The target is a retrotransposon gag domain-containing protein from the rust fungus Austropuccinia psidii MF-1, possibly just one domain of it. Its binding site is largely helical, and the binder is a 119-residue nanobody.

Target sequence: MDIQNESLSSEKEALKQLPEPSSWPKFSRTGEYDHMELIDYIYGLFIYVPSISDYWITARLNKAFKGHASIWYTKMKQIHGRRNWPWWKSEIIKEDSKGTWI

Starting nanobody: QVQLQESGGGLVQSGGSLRLSCAASRNSSNLFLVGWYRQAPGNQRELVASITKNGSTNYVDSVKGRFTISRDIAENTVYLQMNSLNPEDTAVYYCKGYEIEDRRLYQYWGKGTQVTVSS

Predicted starting complex, target first:
């Protein structure tokens, strides 16, 4: 109990160090904020709070997209379900290399 | 809030080197990610390299092995050493910083410095 409670309390405190997901920069295919800025930002979050779980980030990844990129994200999540950040990073790079976001 | 100022740009021959500097107006412990970006005429601004608060670095493929990003905490400055420059590196180079304060994200851009590489 004490170890579990300390772990849960420590995780809650670590999560408070991250920016609120509502304040995250949002990627769209039509803005100045490009896909590599998004990838770099997410990498920065993992470094800022090294104890953060991959799932905490990826469960909120919808907050990092808007416009047509958000539609793409929703479809990808529907098709593939839960995936980790390395998978999402790879798919983001792949989609951008096509020159369109469908 | 932080103000970023780039310097070190200029005209250089192909194969040459330049060192860019990005000086922060104050020491900010919350400036967790600093990146160099560039924008050539007619193109979108693109990431070149970035460095985290703990010193971890990231580079785009086109500059790996040629560019080195580093930081000097005492000088409150981030550097981009650019070697083996070619004309396709010609652009305005910008530094960008991310700061977290009270769970809010703040983004800061410098005004840019021109790099011109002649053939």
């Amino acid at each position: 109990m004490d170890i579990q409670n300390e772990s849960l309390s420590s995780e809650k405190e670590a999560l408070k160090q991250l920016p609120e997901p509502s304040s995250w920069p949002k990627f769209s295919r039509t803005g100045e904020y490009d896909h590599m800025e998004l990838i770099d930002y997410i990498y920065g979050l993992f470094i800022y709070v090294p104890s953060i779980s991959d799932y905490w980030i990826t469960a909120r990844l919808n907050k990092a997209f808007k416009g047509h990129a958000s539609i793409w994200y929703t479809k990808m999540k529907q098709i593939h379900g839960r995936r980790n950040w390395p998978w999402w990073k790879s798919e983001i790079i792949k989609e951008d290399s096509k020159g369109t976001w469908i | 809030q932080v103000q970023l100022q780039e310097s070190g740009g200029g005209l250089v021959q192909s194969g040459g080197s330049l060192r860019l500097s990005c000086a922060a107006s104050r020491n900010s412990s919350n400036l967790f990610l600093v990146g160099w970006y560039r924008q050539a005429p007619g193109n979108q601004r693109e990431l070149v390299a970035s460095i985290t608060k703990n010193g971890s670095t990231n580079y785009v493929d086109s500059v790996k092995g040629r560019f080195t990003i580093s930081r000097d905490i005492a000088e409150n400055t981030v550097y981009l050493q650019m070697n083996s420059l070619n004309p396709e590196d010609t652009a305005v180079y910008y530094c960008k910083g991310y700061e977290i304060e009270d769970r809010r994200l703040y983004q800061y851009w410098g005004k840019g410095t021109q790099v011109t590489v002649s053939s």

On the target, a helix presents acidic E37 and D40 beside a more hydrophobic surface formed by Y41, Y43, G44, I47 and Y48. Nearby, K16 and Q17 lead into a loop containing L18, P19 and E20. Residues are numbered sequentially along each chain, not by an antibody scheme.

All structures and effects on binding described here are computed estimates, and none has been measured. Each variant is built on and compared with the template, the best design up to that point.

## Variant 1: E101V

Replacing E101 in CDR3 with valine greatly increases predicted affinity. Neither side chain makes a steady contact with the target, so direct contacts do not explain the gain. Nearby, binder R103 gains a salt bridge to target E20, and removing a negative charge may ease the approach to this acidic site. The variant becomes the template.

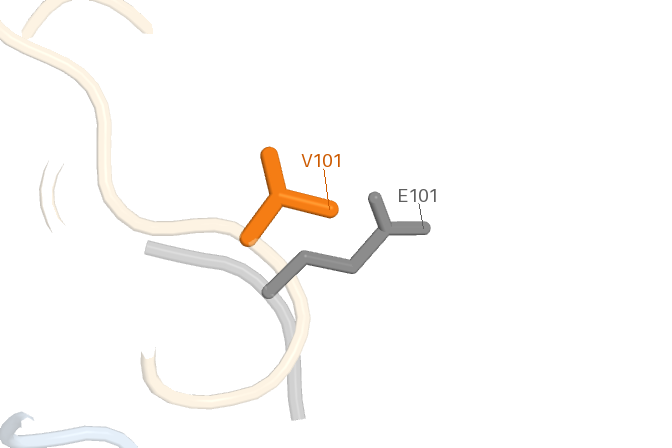
E101V, with no target residue close enough to draw; in close-ups the old side chain is gray, the new one orange and target residues blue. Dashes in these pictures mark polar contacts in a single prediction; the text goes by what most predictions agree on, which may be fewer bonds.

## Variant 2: F32W

F32W, in CDR1, is predicted to be very harmful. The phenylalanine rests against target G44, I47 and Y48. Tryptophan reaches target P19 and Y41 but gives up I47, while binder R103 loses touch with target K16. The larger ring probably fits this surface less well, and F32 stays.

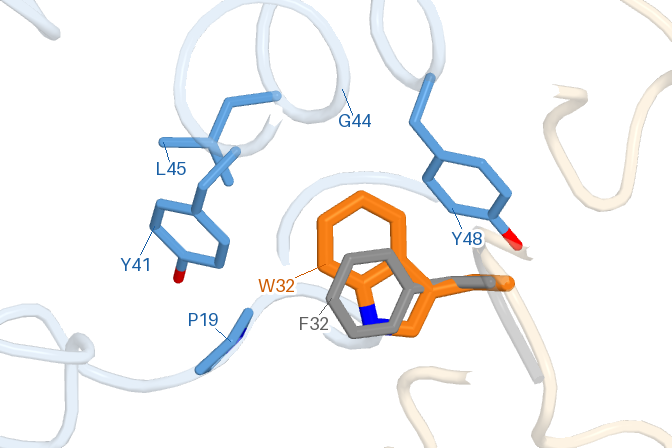
F32W near target P19, Y41, G44, L45 and Y48, with the old binder laid onto the new pose.

## Variant 3: N58D and R104L

With N58D in CDR2 and R104L in CDR3, predicted affinity increases. Both positions are peripheral: N58 grazes target Y43 whereas D58 has no steady partner, and L104 only brushes target P19 and S23, much as R104 brushed P19. In the binder framework, Q44 gains a hydrogen bond to target H35 and L47 settles against target Y43. Neither replacement can be credited alone, and both enter the template.

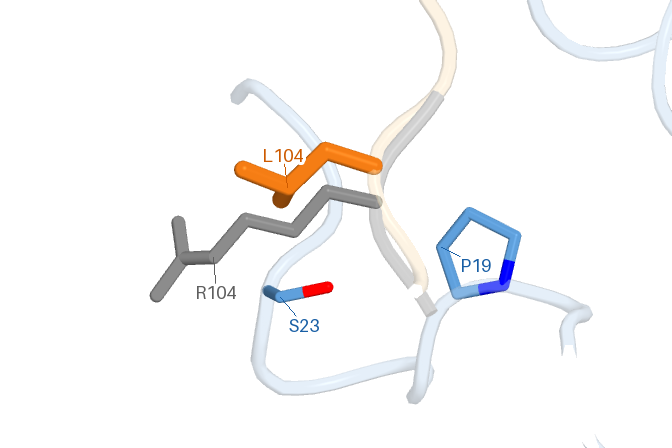
R104L beside target P19 and S23.

## Variant 4: R103G

Predicted affinity decreases when R103 in CDR3 becomes glycine. The arginine hydrogen-bonds to the backbone of target K16 and L18, lies against Q17 and pairs with E20. Glycine makes only a glancing contact with target P19, which probably leaves this edge of the interface untethered. The template keeps R103.

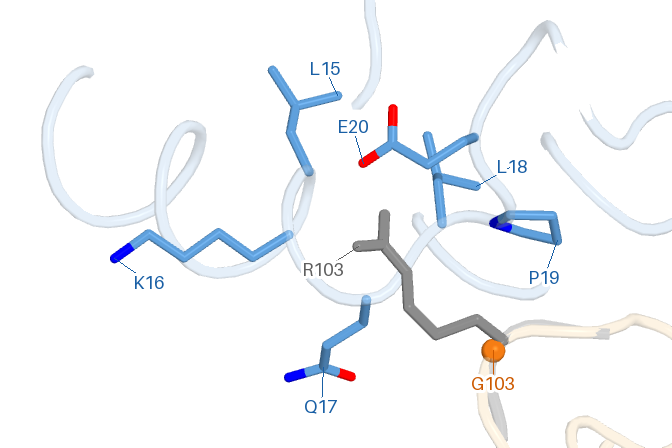
R103G with target residues L15 through E20.

## Variant 5: I100G

I100G, also in CDR3, is predicted to be harmful. Isoleucine packs against target Q17 and Y48, whereas glycine scarcely reaches Y48. Small gains by binder R103 and L105 apparently cannot make up for the missing nonpolar side chain, so I100 is retained.

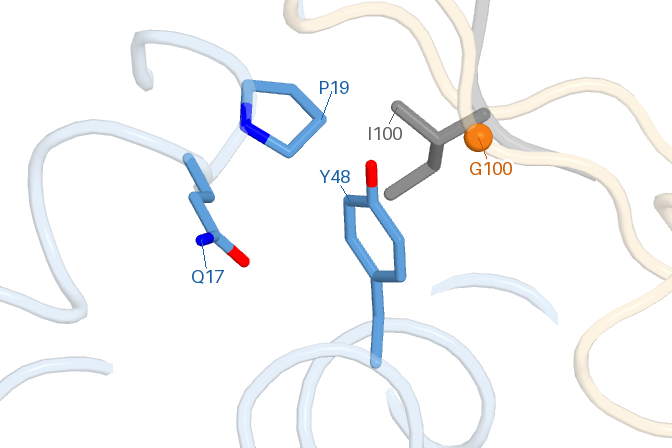
I100G among target Q17, P19 and Y48.

## Variant 6: Y98A

Shortening Y98 in CDR3 to alanine lowers predicted affinity. The tyrosine covers target D40 and G44 and hydrogen-bonds to the D40 backbone, but alanine keeps no steady contact. A large side chain seems necessary to reach the helix from here. The template is unchanged.

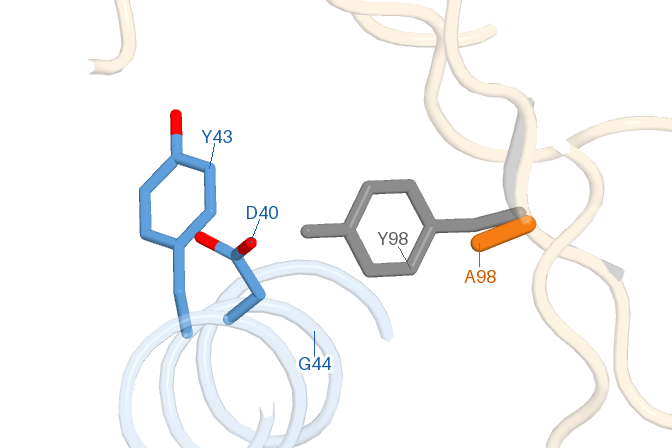
Y98A opposite target D40, Y43 and G44.

## Variant 7: Y98R

Arginine at the same position, Y98R, is predicted to be very harmful. It keeps the hydrogen bond to the backbone of target D40 and adds a salt bridge to that residue. However, the ring's packing disappears, and binder Q44, I100 and L105 each lose a contact. Charge pairing appears to be a poor substitute for an aromatic surface here, and the variant is set aside.

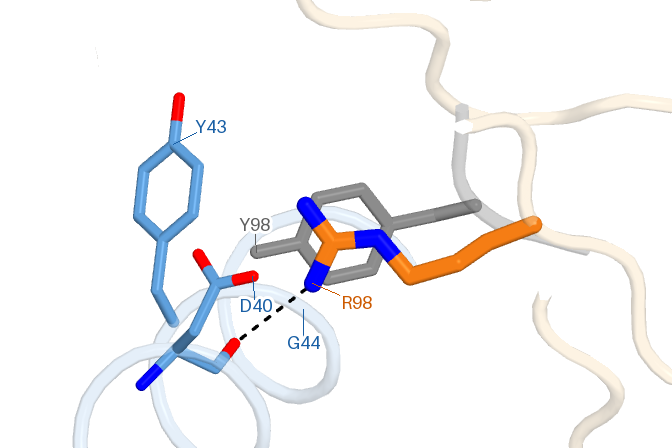
Y98R opposite target D40, Y43 and G44.

## Variant 8: I100R

I100R causes a large decrease in predicted affinity. Arginine still packs against target Q17 and Y48 and adds hydrogen bonds to both, but binder R103 loses its packing and salt bridge with target E20. A long, charged side chain may disturb its neighbor and pay a price for leaving water. I100 remains.

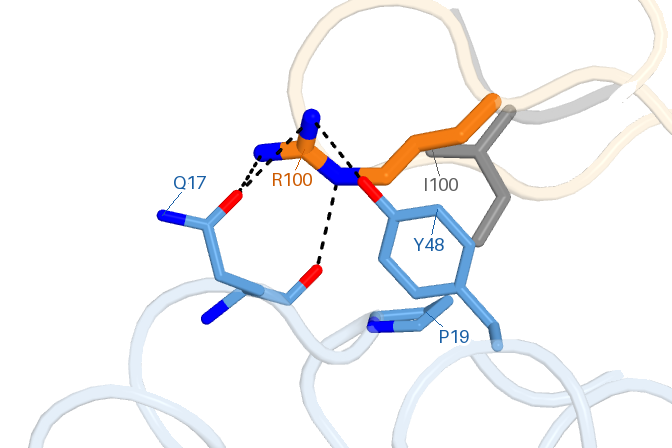
I100R among target Q17, P19 and Y48.

## Variant 9: S50Y and L105N

Combining S50Y in CDR2 with L105N in CDR3 sharply reduces predicted affinity. S50 hydrogen-bonds to target Y43, whereas tyrosine spreads across target D40, Y43, G44 and I47. L105 packs against target Y41 and G44, whereas asparagine hydrogen-bonds to Y41 and extends toward S23 and P25.

The nanobody shifts, and its F32 loses target G44 and I47. Added bulk at 50 or added polarity at 105 could be responsible, but the pair does not separate them. Neither is kept.

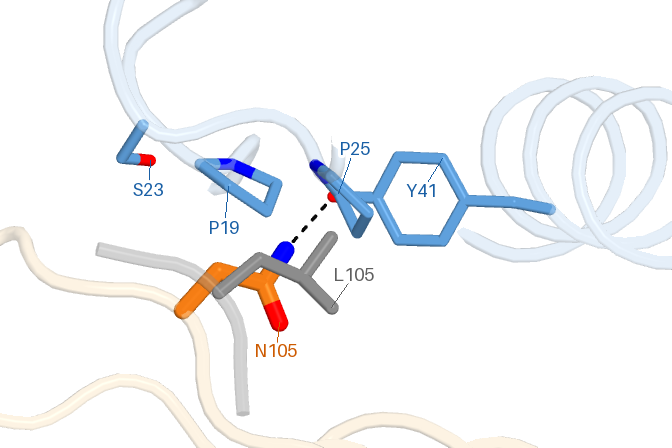
L105N near target P19, S23, P25 and Y41, with the old binder laid onto the new pose.

## Variant 10: I100W

I100W is predicted to be very harmful. Isoleucine fits against target Q17 and Y48, but with tryptophan no reliable binding arrangement emerges, so its contacts cannot be interpreted. The double ring may simply be too large. The template keeps isoleucine.

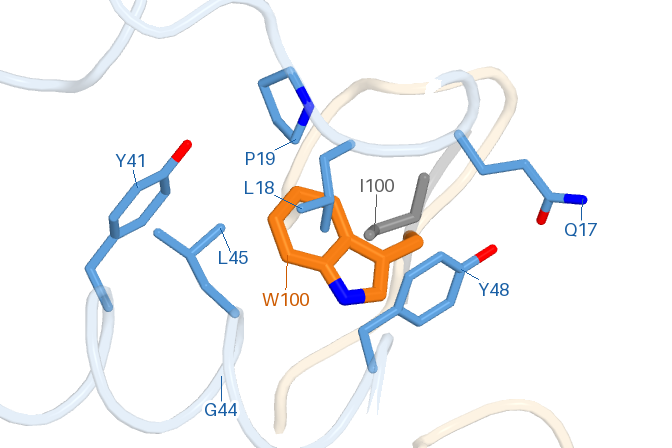
I100W with target Q17, L18, P19, Y41, G44, L45 and Y48.

## Variant 11: F32P

Predicted affinity falls steeply with F32P. The placement of the nanobody again becomes uncertain. Proline removes the ring that covered target G44, I47 and Y48, and it may also distort CDR1. Together with F32W, this suggests a close match to phenylalanine's size and shape, and F32 is retained.

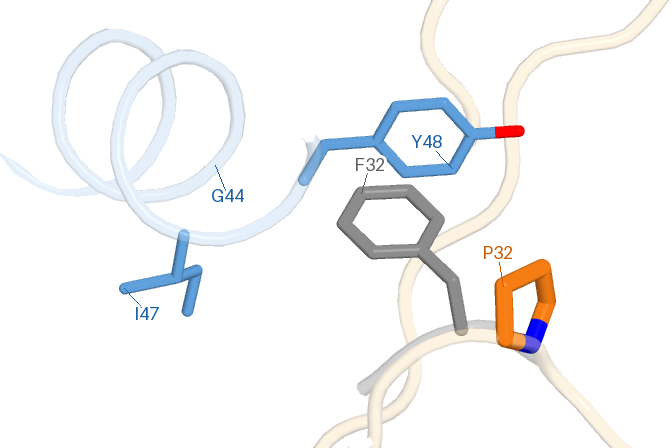
F32P with target G44, I47 and Y48.

## Variant 12: Q107L

Q107L, in CDR3, is predicted to be harmless but brings no clear benefit. Glutamine only skims target E37, D40 and Y41. Leucine packs against D40 and Y41, but binder Y98 loses its own contacts with target D40, so the effects may cancel. Q107 stays in the template.

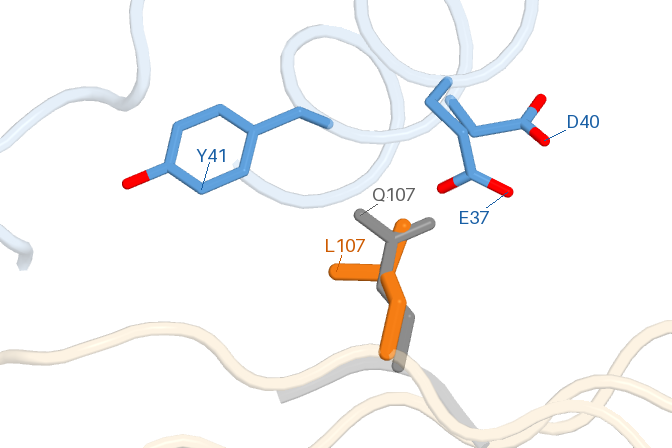
Q107L beside target E37, D40 and Y41.

## Variant 13: Y98W

Y98W is predicted to be helpful. Tryptophan preserves the tyrosine's packing and backbone hydrogen bond at target D40, and contacts target Y43 in place of G44. Binder Q107 also gains a hydrogen bond to the backbone of target E37. Considered with alanine and arginine, this suggests that position 98 favors a broad aromatic ring that can donate a hydrogen bond. The variant becomes the template.

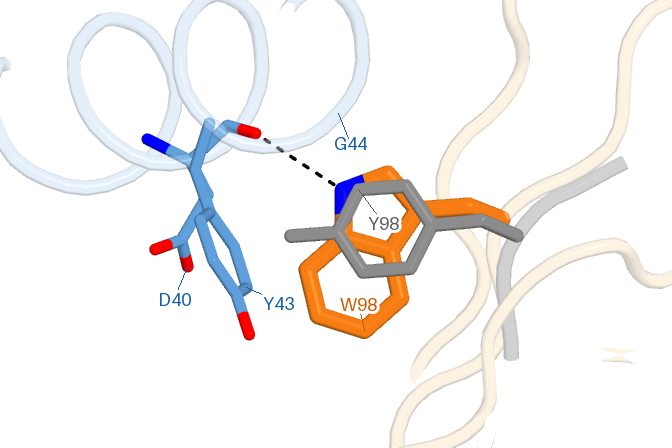
Y98W opposite target D40, Y43 and G44.

## Variant 14: L33Y

A large drop in predicted affinity follows L33Y in CDR1. Both side chains pack against target Y43 and I47, but three polar links vanish elsewhere: binder Y37 to target D40, binder S50 to target Y43, and binder K96 to target E37. The bulkier ring probably displaces its neighbors, so L33 is kept.

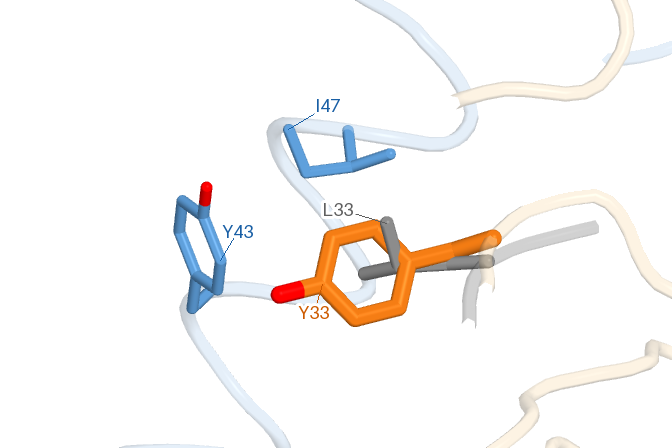
L33Y against target Y43 and I47.

## Variant 15: R103P

R103P decreases predicted affinity. In the current template, the arginine hydrogen-bonds to the backbone of target K16 and rests against Q17. Proline only brushes target P19, E20 and S23, and binder I100 loses target Q17, as it did with R103G. Both results suggest that arginine's reach helps hold CDR3 in place, and R103 remains.

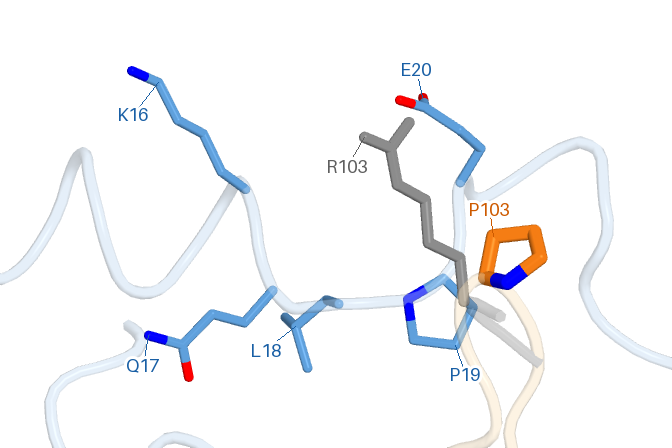
R103P with target residues K16 through E20.

## Variant 16: K53R and I100M

K53R in CDR2 and I100M in CDR3 together leave predicted affinity essentially unchanged. Position 53 has no steady target contact with either side chain. Methionine keeps the isoleucine's packing against target P19 and Y48 but not Q17. A medium-sized nonpolar residue therefore seems acceptable at 100, although it is not tested alone. The template stays as it is.

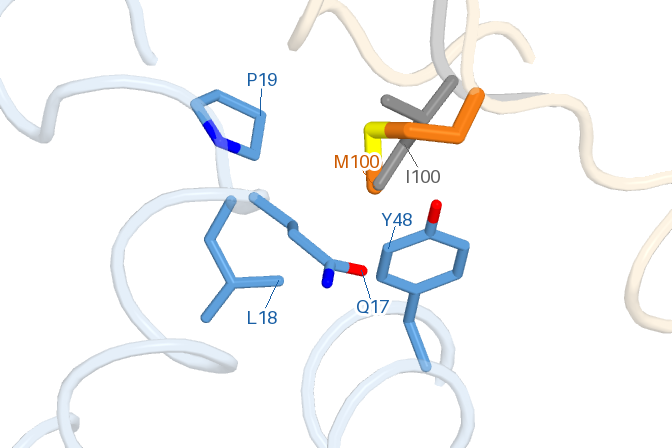
I100M among target Q17, L18, P19 and Y48.

## Variant 17: K96Y

K96Y, at the base of CDR3, is predicted to be very harmful. Lysine forms salt bridges with target E37 and D40, whereas tyrosine makes no steady contact. Binder W98, Q107 and W109 also lose their hydrogen bonds to these two residues. The positive charge appears to organize this polar cluster, and K96 is retained.

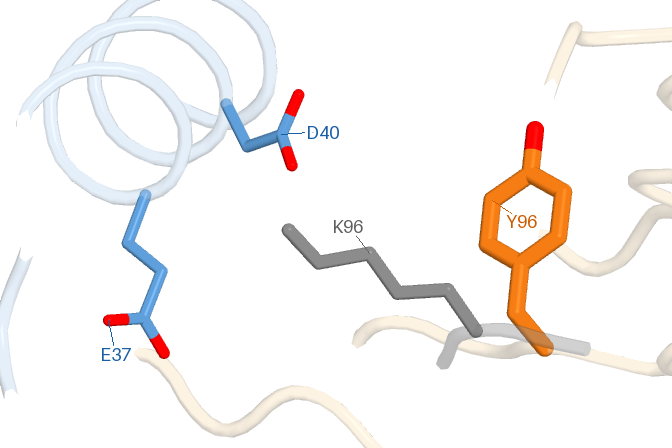
K96Y opposite target E37 and D40.

## The final design

Variant 13 is the best design overall, carrying N58D, Y98W, E101V and R104L. Its predicted affinity is far higher than that of the starting nanobody, and its interface is modelled with confidence.

Final sequence: QVQLQESGGGLVQSGGSLRLSCAASRNSSNLFLVGWYRQAPGNQRELVASITKNGSTDYVDSVKGRFTISRDIAENTVYLQMNSLNPEDTAVYYCKGWEIVDRLLYQYWGKGTQVTVSS

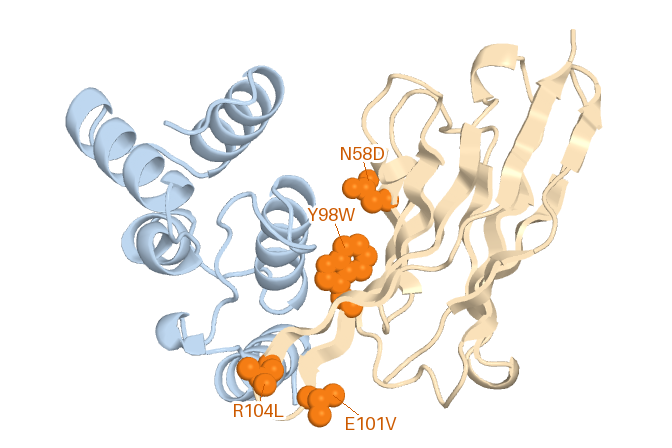
The final complex, with the target pale blue, the binder pale orange and side chains that differ from the start shown as orange spheres.

## What the target wants from a binder

At target E37 and D40, the predictions favor a positive charge supported by hydrogen bonds, supplied by binder K96 with Y37, Q107 and W109. Binder position 98 does best with a large aromatic residue, tryptophan over tyrosine, against target D40 and Y43.

Along the rest of the helix, the predictions favor nonpolar side chains of matched size: binder F32 against target G44, I47 and Y48, binder L33 against target Y43 and I47, and isoleucine or perhaps methionine at 100 against target P19 and Y48. Binder R103 supplies the reach to target K16 and Q17, and valine is preferred to glutamate at 101.

The predictions argue against enlarging binder residues 32 or 33, placing proline at 32, removing the charge at 96, shortening 98, 100 or 103, and pairing S50Y with L105N. Tryptophan at 100 is also disfavored, as is arginine at 98 or 100, even though it adds polar contacts.